The target is a DUF721 domain-containing protein from Nitrospirota.

Target sequence: MKTSLRVNSSDIPLNVFTQEYIANVLFGIVRSFGPDAKEINLIIDAGILSIGTDRGPLKLRKDFSRQLIHNTIKGMLSPLKGVLWLENITISSRKTHKQAAVGDRK

Starting nanobody, numbered sequentially along the chain: DVQLVESGGGLVQPGGSLRLSCAASESISSRDFMAWYRQGPGEQRELVAVIMPGDQIAYADSVKGRFTISRDNAKNMVYLLMSNLRPEDTAVYYCNRVHYDPWGQGTQVTVSS

A model of the two together, with the target as the first chain:
């Protein structure tokens, strides 16, 4: 899985573990509200959360669900090096076409 | 750094339409979030529409159903089709990569009888 992250106009470098961790969290969130997705894009801008997927936008009708997702994202990102404050966030996570590791086949 | 130049603004009557264009000085990644913002007189800049990777789109509630964002990656262009314009849509419109520092000069849209 691949993840890219921007916080407050800065690209945040992510190692492979962190890219996969963030992706698994996002895919778990989306699966809780609807069909499985292969690509998830998230934006927080001026406190407004929007989530797009390859299966359509994620509709969040309840304040609890919106708060839950918003706080999950901020809690997950707050320990990252180079993240000083969390105001403006974009995350893009996708399942890669790269297949099972070599040792998993045969 | 990518420079973005907005164009296509003008004076239009209520109920009219305009198509704004945003030209990038160099290639924009298909993984970038591209957006239109607007700023009315004495107001703060607000997000109007965003196009995300995979052409996933979100709009501000005030413009849903009236505005359409699109992009042409081959031409490094982003568009905002505005229809059924209202006086409240009067603003300077800016195109930007979401949460990047450089802002262009914008393009003025004035909706007036």
């Amino acid at each position: 899985m691949k993840t890219s992250l921007r916080v407050n106009s800065s690209d945040i470098p992510l190692n492979v573990f962190t890219q996969e961790y963030i992706a698994n969290v996002l895919f778990g969130i989306v699966r809780s509200f609807g069909p499985d997705a292969k690509e998830i894009n998230l934006i927080i801008d001026a406190g407004i959360l929007s989530i797009g997927t390859d299966r359509g936008p994620l509709k969040l009708r309840k304040d609890f669900s919106r708060q839950l997702i918003h706080n999950t994202i901020k809690g997950m990102l707050s320990p990252l090096k180079g993240v000083l404050w969390l105001e403006n966030i974009t995350i893009s996570s996708r399942k890669t076409h790269k297949q099972a590791a070599v040792g998993d086949r045969k | 750094d990518v420079q973005l130049v907005e164009s296509g603004g003008g004076l239009v009557q209520p109920g009219g339409s305009l198509r704004l264009s945003c030209a990038a000085s160099e290639s924009i990644s298909s993984r970038d979030f591209m957006a239109w913002y607007r700023q009315g007189p004495g107001e703060q800049r607000e997000l109007v529409a965003v196009i995300m990777p995979g052409d996933q789109i979100a709009y501000a509630d005030s413009v849903k159903g009236r505005f359409t964002i699109s992009r042409d990656n081959a031409k490094n262009m982003v568009y905002l089709l505005m229809s059924n314009l209202r006086p409240e849509d009067t603003a300077v419109y800016y195109c930007n990569r979401v949460h990047y520092d450089p802002w262009g000069q914008g393009t003025q849209v004035t909706v007036s009888s």

All structures and effects on binding described here come from computation, not experiment.

## Design 1

Under Pro53Phe/Tyr100Arg, the predicted interface becomes weaker than in the starting nanobody, which remains the baseline. Originally, Pro53 in CDR2 rests against target Asn41 and hydrogen-bonds to it through the backbone, while Tyr100 in CDR3 lies against and hydrogen-bonds to target Arg6. The mutant cannot be placed reliably, so its contacts are unknown.

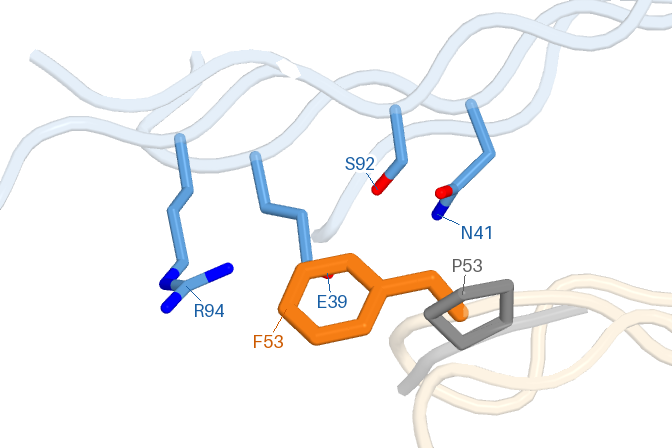
Pro53Phe is overlaid on the earlier pose near target Glu39 and Asn41, with the old side chain gray, the new one orange and target residues blue. In every panel, a dashed line is a polar contact in that particular model; the text follows the consensus of the predictions, so the two can differ.

## Design 2

After His99Ser/Tyr100Arg, the predicted affinity is much higher, and this design becomes the baseline. Arg100 still lies against target Arg6 and adds a salt bridge to Asp11, which may outweigh the repulsion between the arginines. Ser99 keeps a backbone hydrogen bond to target Ser9 but gives up histidine's contacts with Arg6, Asp45, Asn88 and Ile89. Nonpolar contact also extends to target Leu42 and Ile48.

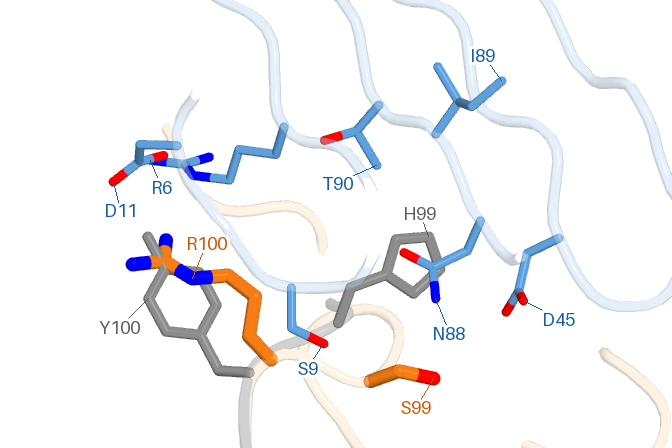
His99Ser/Tyr100Arg is shown with target Arg6, Ser9, Asp11 and Asp45.

## Design 3

Arg31Asp/Phe33Thr/Pro53Thr sharply reduces predicted binding, and no dependable complex emerges. In the baseline's CDR1, Arg31 forms a salt bridge with target Glu39, and Phe33 covers Asn41, Leu42, Ile43 and Thr90. Reversing that charge, shrinking the aromatic side chain and freeing the backbone at Pro53 could each contribute.

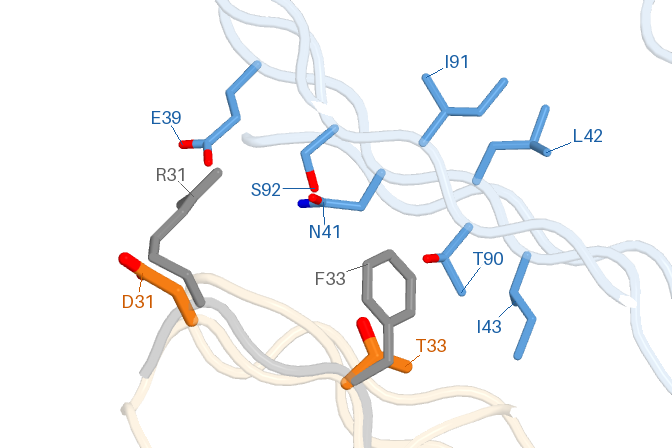
Phe33Thr and Arg31Asp are overlaid on the earlier pose beside target Glu39, Asn41, Ile43 and Thr90.

## Design 4

The binder with Arg31Gly/Phe33Tyr is predicted to underperform the baseline. Tyr33 preserves most of the ring's contacts and adds hydrogen bonds to target Ser92 and the backbone of Leu42 and Ile91. Gly31, however, loses the Glu39 salt bridge. That loss may dominate, although burying the tyrosine hydroxyl could also carry a cost.

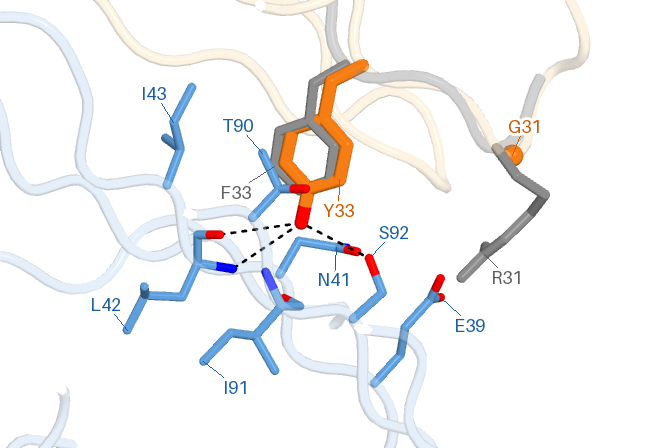
Arg31Gly/Phe33Tyr is shown with target Glu39, Leu42, Ile91 and Ser92.

## Design 5

The model suggests that Val98Thr/Arg100Gln hinders recognition of the target. In CDR3, Thr98 retains valine's contacts with target Ile43 and Thr90 but not those with Asp45 and Asn88. Gln100 hydrogen-bonds to target Arg6 and removes the like-charge pairing, yet forfeits the Asp11 salt bridge, possibly the more valuable interaction.

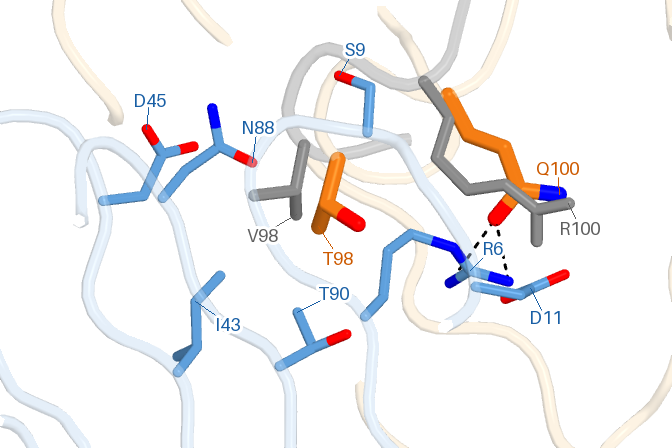
Val98Thr/Arg100Gln is shown with target Arg6, Asp11, Ile43 and Thr90.

## Design 6

Under Gln56Asn/Tyr59Leu/Ser99His, the modelled interface becomes stronger, and the design is adopted as the baseline. The shorter Asn56 in CDR2 loses a hydrogen bond to target Asn41, keeps one to the Thr53 backbone and now meets Pro57 as well as Gly52. Restored His99 hydrogen-bonds to target Asp45 and lies against Ser9 and Asn88, so the gain in design 2 probably did not require serine. Neither residue at binder position 59 makes a lasting contact.

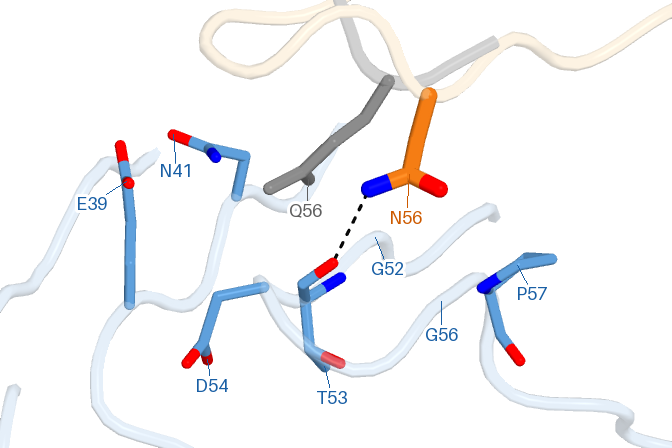
Gln56Asn is shown with target Asn41, Gly52, Thr53 and Pro57.

## Design 7

After Val50Trp/Asn56Val, the computed affinity is lower. In CDR2, Trp50 exchanges valine's contact with target Ile43 for contacts with Ile48 and Ser50, including a hydrogen bond to the serine. Val56 stays against the target loop but cannot hydrogen-bond to the Thr53 backbone. Binder Pro53 also loses its bond to Asn41, suggesting that CDR2 seats differently.

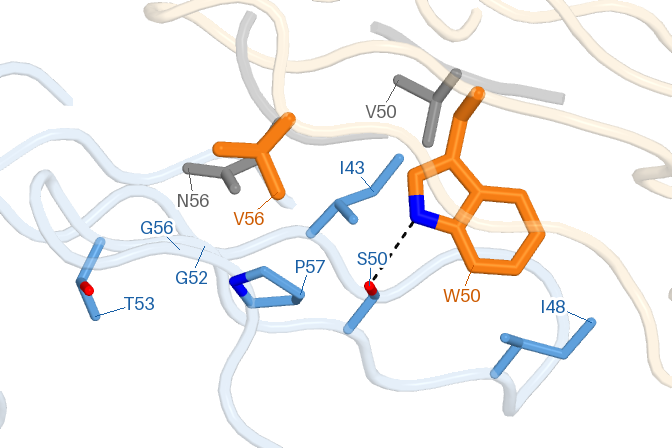
Val50Trp/Asn56Val is shown with target Ile43, Ile48, Ser50 and Thr53.

## Design 8

Arg31Asn/Phe33Leu/Val98Ile greatly reduces expected binding, leaving the binder's placement uncertain. Asn31 has no charge to pair with target Glu39. Leucine and isoleucine preserve hydrophobicity but alter the shapes of two binder residues that both meet target Ile43 and Thr90, where the fit may be demanding.

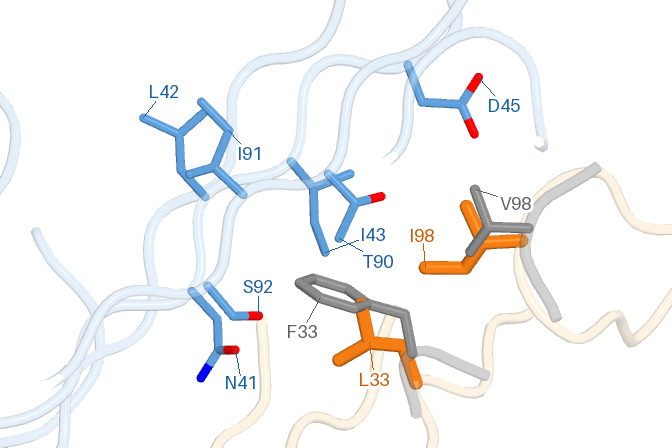
Phe33Leu and Val98Ile are shown near target Asn41, Ile43 and Thr90.

## Design 9

The binder with Met52Gln/Arg100Pro is predicted to fall far below the baseline, and its binding mode is unresolved. Met52 in CDR2 had lain across target Asn41, Ser50 and Ile51, a position that a polar amide may suit less well. Pro100 removes the charge that paired with target Asp11 and could distort CDR3.

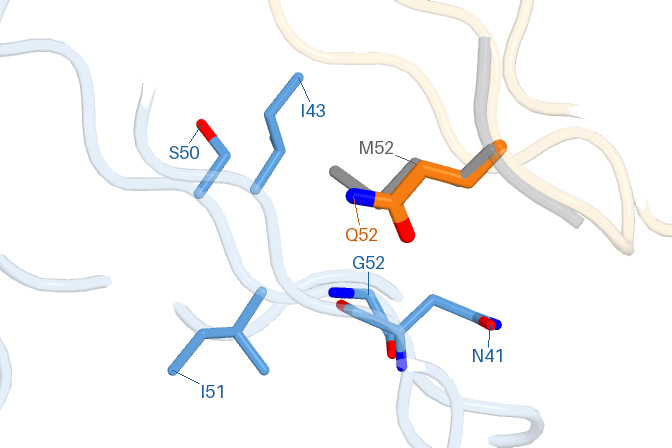
Met52Gln is overlaid on the earlier pose near target Asn41, Ser50 and Ile51.

## Design 10

The model suggests that Met52Leu/Pro53His severely hinders recognition, with no trustworthy arrangement of the two chains. Both original residues contact target Asn41. Branched leucine may fit less readily than flexible methionine, and histidine removes proline's backbone constraint, but the two effects cannot be separated.

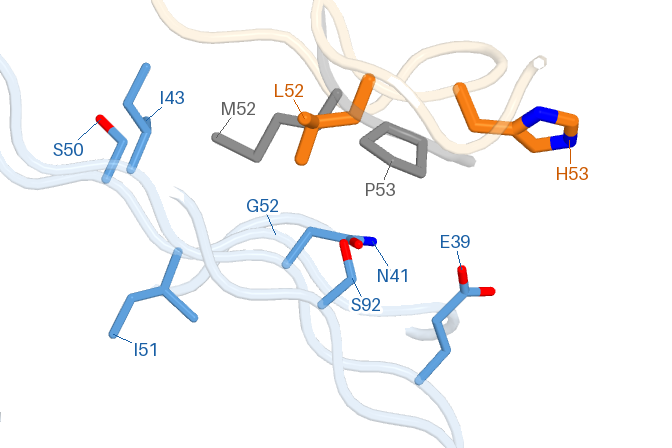
Met52Leu/Pro53His is overlaid on the earlier pose near target Asn41, Ser50 and Ile51.

## Design 11

Under Phe33Met/Asn56Gly, the predicted interface becomes much weaker. Met33 reaches target Asn41 and Thr90 but no longer the hydrophobic Leu42 and Ile43. Gly56 loses the hydrogen bond to the target's Thr53 backbone and only grazes Pro57. Hydrogen bonds from binder Tyr37 to Asp45 and from Pro53 to Asn41 also disappear, consistent with a general loosening.

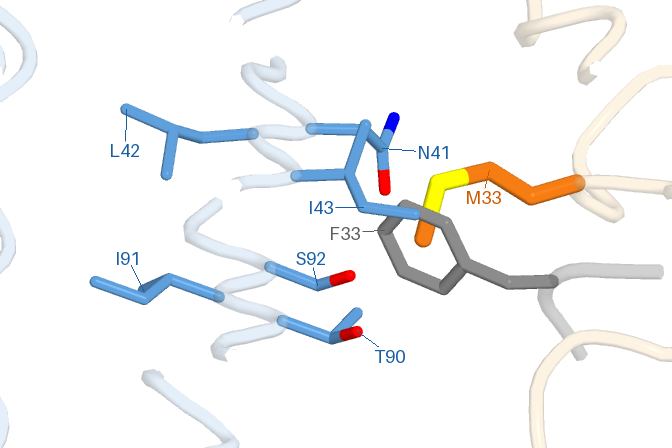
Phe33Met is shown with target Asn41, Leu42, Ile43 and Thr90.

## Design 12

After Asn56Trp/His99Ser, the predicted affinity is far lower. Trp56 still contacts target Gly52 and Pro57 but lacks the bond to the Thr53 backbone. Ser99 hydrogen-bonds to target Ser9 and Asp45 while offering less surface than histidine to Ser9 and Asn88. Because serine was tolerated in design 2, the bulky tryptophan is the likelier cause, although these contacts do not fully explain so large a drop.

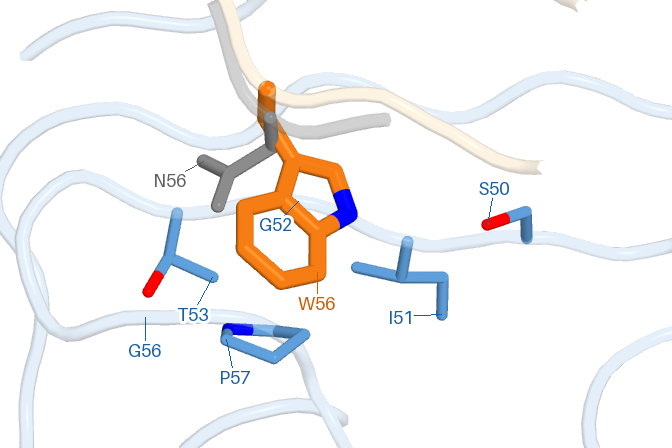
Asn56Trp is shown with target Gly52, Thr53 and Pro57.

## Design 13

Phe33Trp/Gly54Tyr boosts predicted binding and provides the new baseline. Trp33 presents a larger ring to the same target residues, Asn41, Leu42, Ile43 and Thr90. Where glycine made no stable contact, Tyr54 in CDR2 hydrogen-bonds to target Glu39 and lies against Glu39, Thr53 and Asp54. Elsewhere, binder Ala60 reaches Ile48 and His99 bonds to Asn88, while Tyr37 loses its bond to Asp45 and Met52 leaves Ser50 and Ile51. Either aromatic residue, or both, may account for the gain.

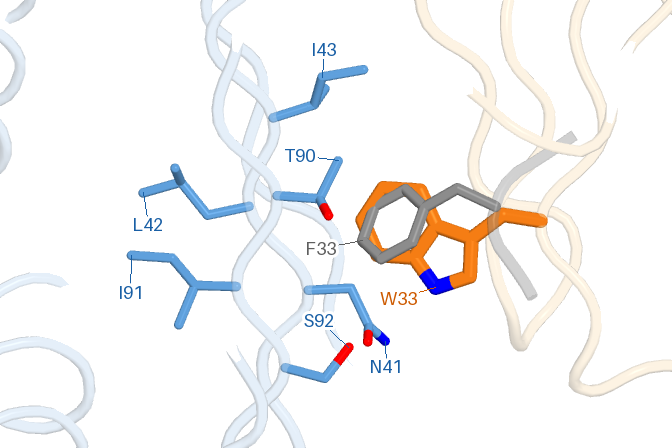
Phe33Trp is shown with target Asn41, Leu42, Ile43 and Thr90.

## Design 14

The binder with Pro53Val/Asn56Asp/Val98Pro is expected to bind far more weakly than the baseline, and the model cannot settle on a complex. Asp56 lacks the amide donor that probably served the target's Thr53 backbone. Val98 had only brushed the target, so any harm from proline there may be conformational, as may harm from replacing Pro53 beside target Asn41.

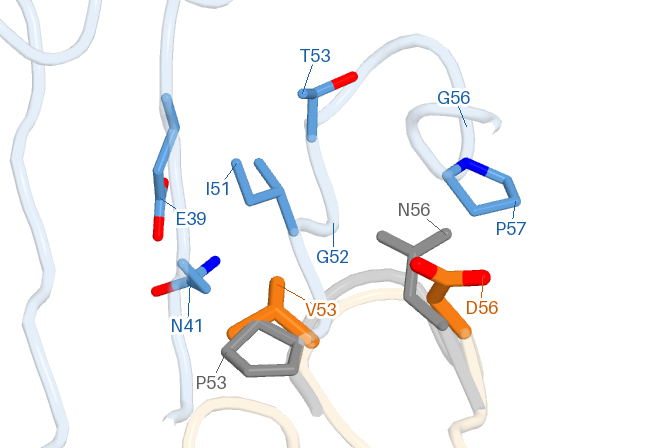
Pro53Val and Asn56Asp are overlaid on the earlier pose near target Asn41, Thr53 and Pro57.

## Design 15

The model suggests that Trp33Thr/Tyr54Leu/Arg100Gln strongly impairs recognition. Of tryptophan's target partners, Thr33 keeps only Ile43. Leu54 touches target Asp54 but loses Thr53 and the hydrogen bond to Glu39. Gln100 merely skims target Arg6 and Ser9, with no salt bridge to Asp11. A restored bond from binder Tyr37 to Asp45 and new Met52 contacts evidently do not compensate.

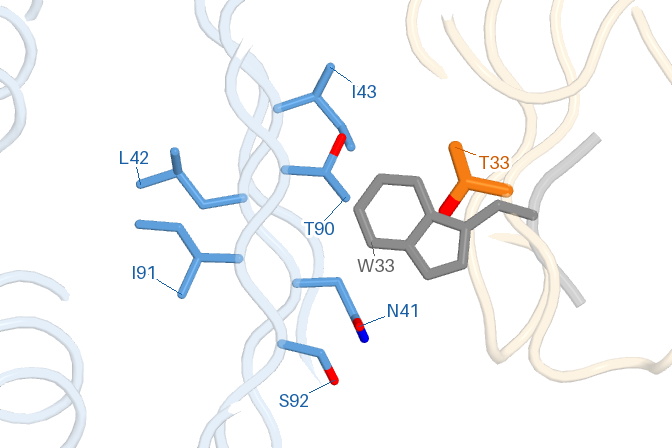
Trp33Thr is shown with target Asn41, Leu42, Ile43 and Thr90.

## Design 16

Under Pro53Leu/Asn56Phe/Arg100Asp, the computed interface becomes far weaker, and no credible placement is found. Asp100 puts a negative charge where arginine paired with target Asp11. The Phe56 side chain cannot hydrogen-bond to the target's Thr53 backbone, and Leu53 removes the rigid ring beside Asn41. Any of these could contribute.

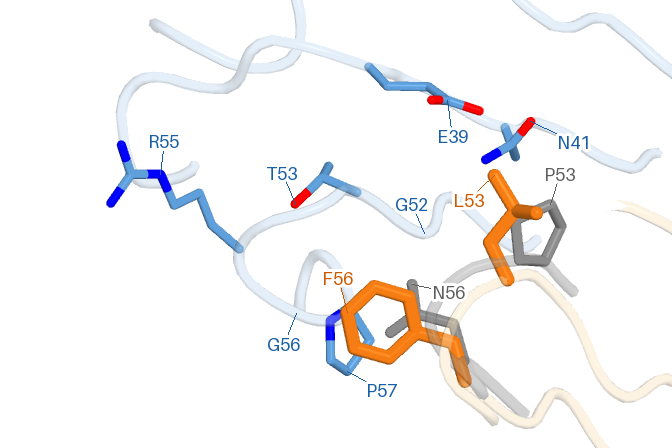
Pro53Leu and Asn56Phe are overlaid on the earlier pose near target Asn41, Thr53 and Pro57.

## Design 17

After Val50Ala/Tyr54Gly, the predicted affinity is lower. Ala50 scarcely reaches target Ile43, Gly54 gives up all of tyrosine's contacts, and binder Trp33 loses touch with Leu42. The result is consistent with a useful role for Tyr54, although the smaller side chain at position 50 may share responsibility.

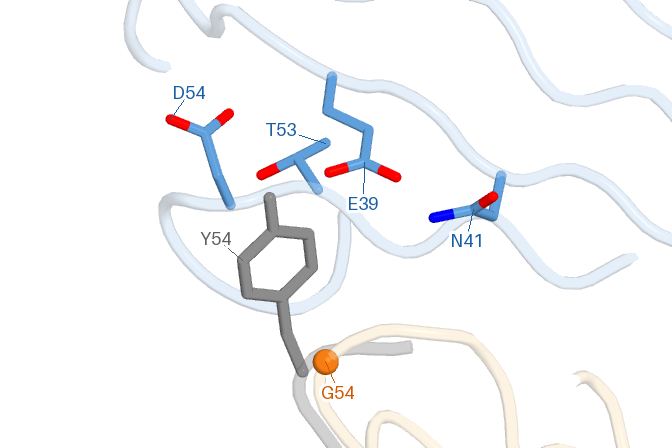
Tyr54Gly is shown with target Glu39, Thr53 and Asp54.

## Final design and target preferences

Design 13 is the best overall, with a confidently modelled interface and much stronger predicted binding than the starting nanobody. It carries Phe33Trp/Gly54Tyr/Gln56Asn/Tyr59Leu/Tyr100Arg, with the original His99 restored.

Final sequence: DVQLVESGGGLVQPGGSLRLSCAASESISSRDWMAWYRQGPGEQRELVAVIMPYDNIALADSVKGRFTISRDNAKNMVYLLMSNLRPEDTAVYYCNRVHRDPWGQGTQVTVSS

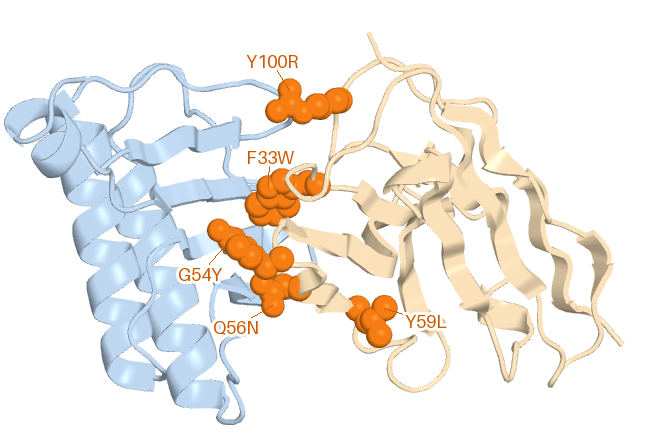
The final complex shows the target in pale blue, the binder in pale orange and the side chains that differ from the start as orange spheres.

Because mutations were always combined, individual roles remain inferences. The predictions favor a large aromatic residue at binder position 33 over the target's Asn41, Leu42, Ile43 and Thr90, with Val50 against Ile43 and Met52 and Pro53 against Asn41. Around this core, they favor Arg31 and Tyr54 engaging target Glu39, and a small amide at position 56 bonding to the Thr53 backbone. In CDR3, they favor Arg100 for target Asp11, despite nearby Arg6, and His99 for Asp45 and Asn88, although serine can be tolerated there.

Changes to avoid are those seen only in designs with weaker predicted binding: a nonaromatic residue at position 33, loss of either arginine, a hydrophobic, acidic or absent side chain at 56, a much larger or smaller residue at 50, and replacement of Met52 or Val98. Pro53 warrants particular caution, since no design that replaces it yields a reliably modelled complex.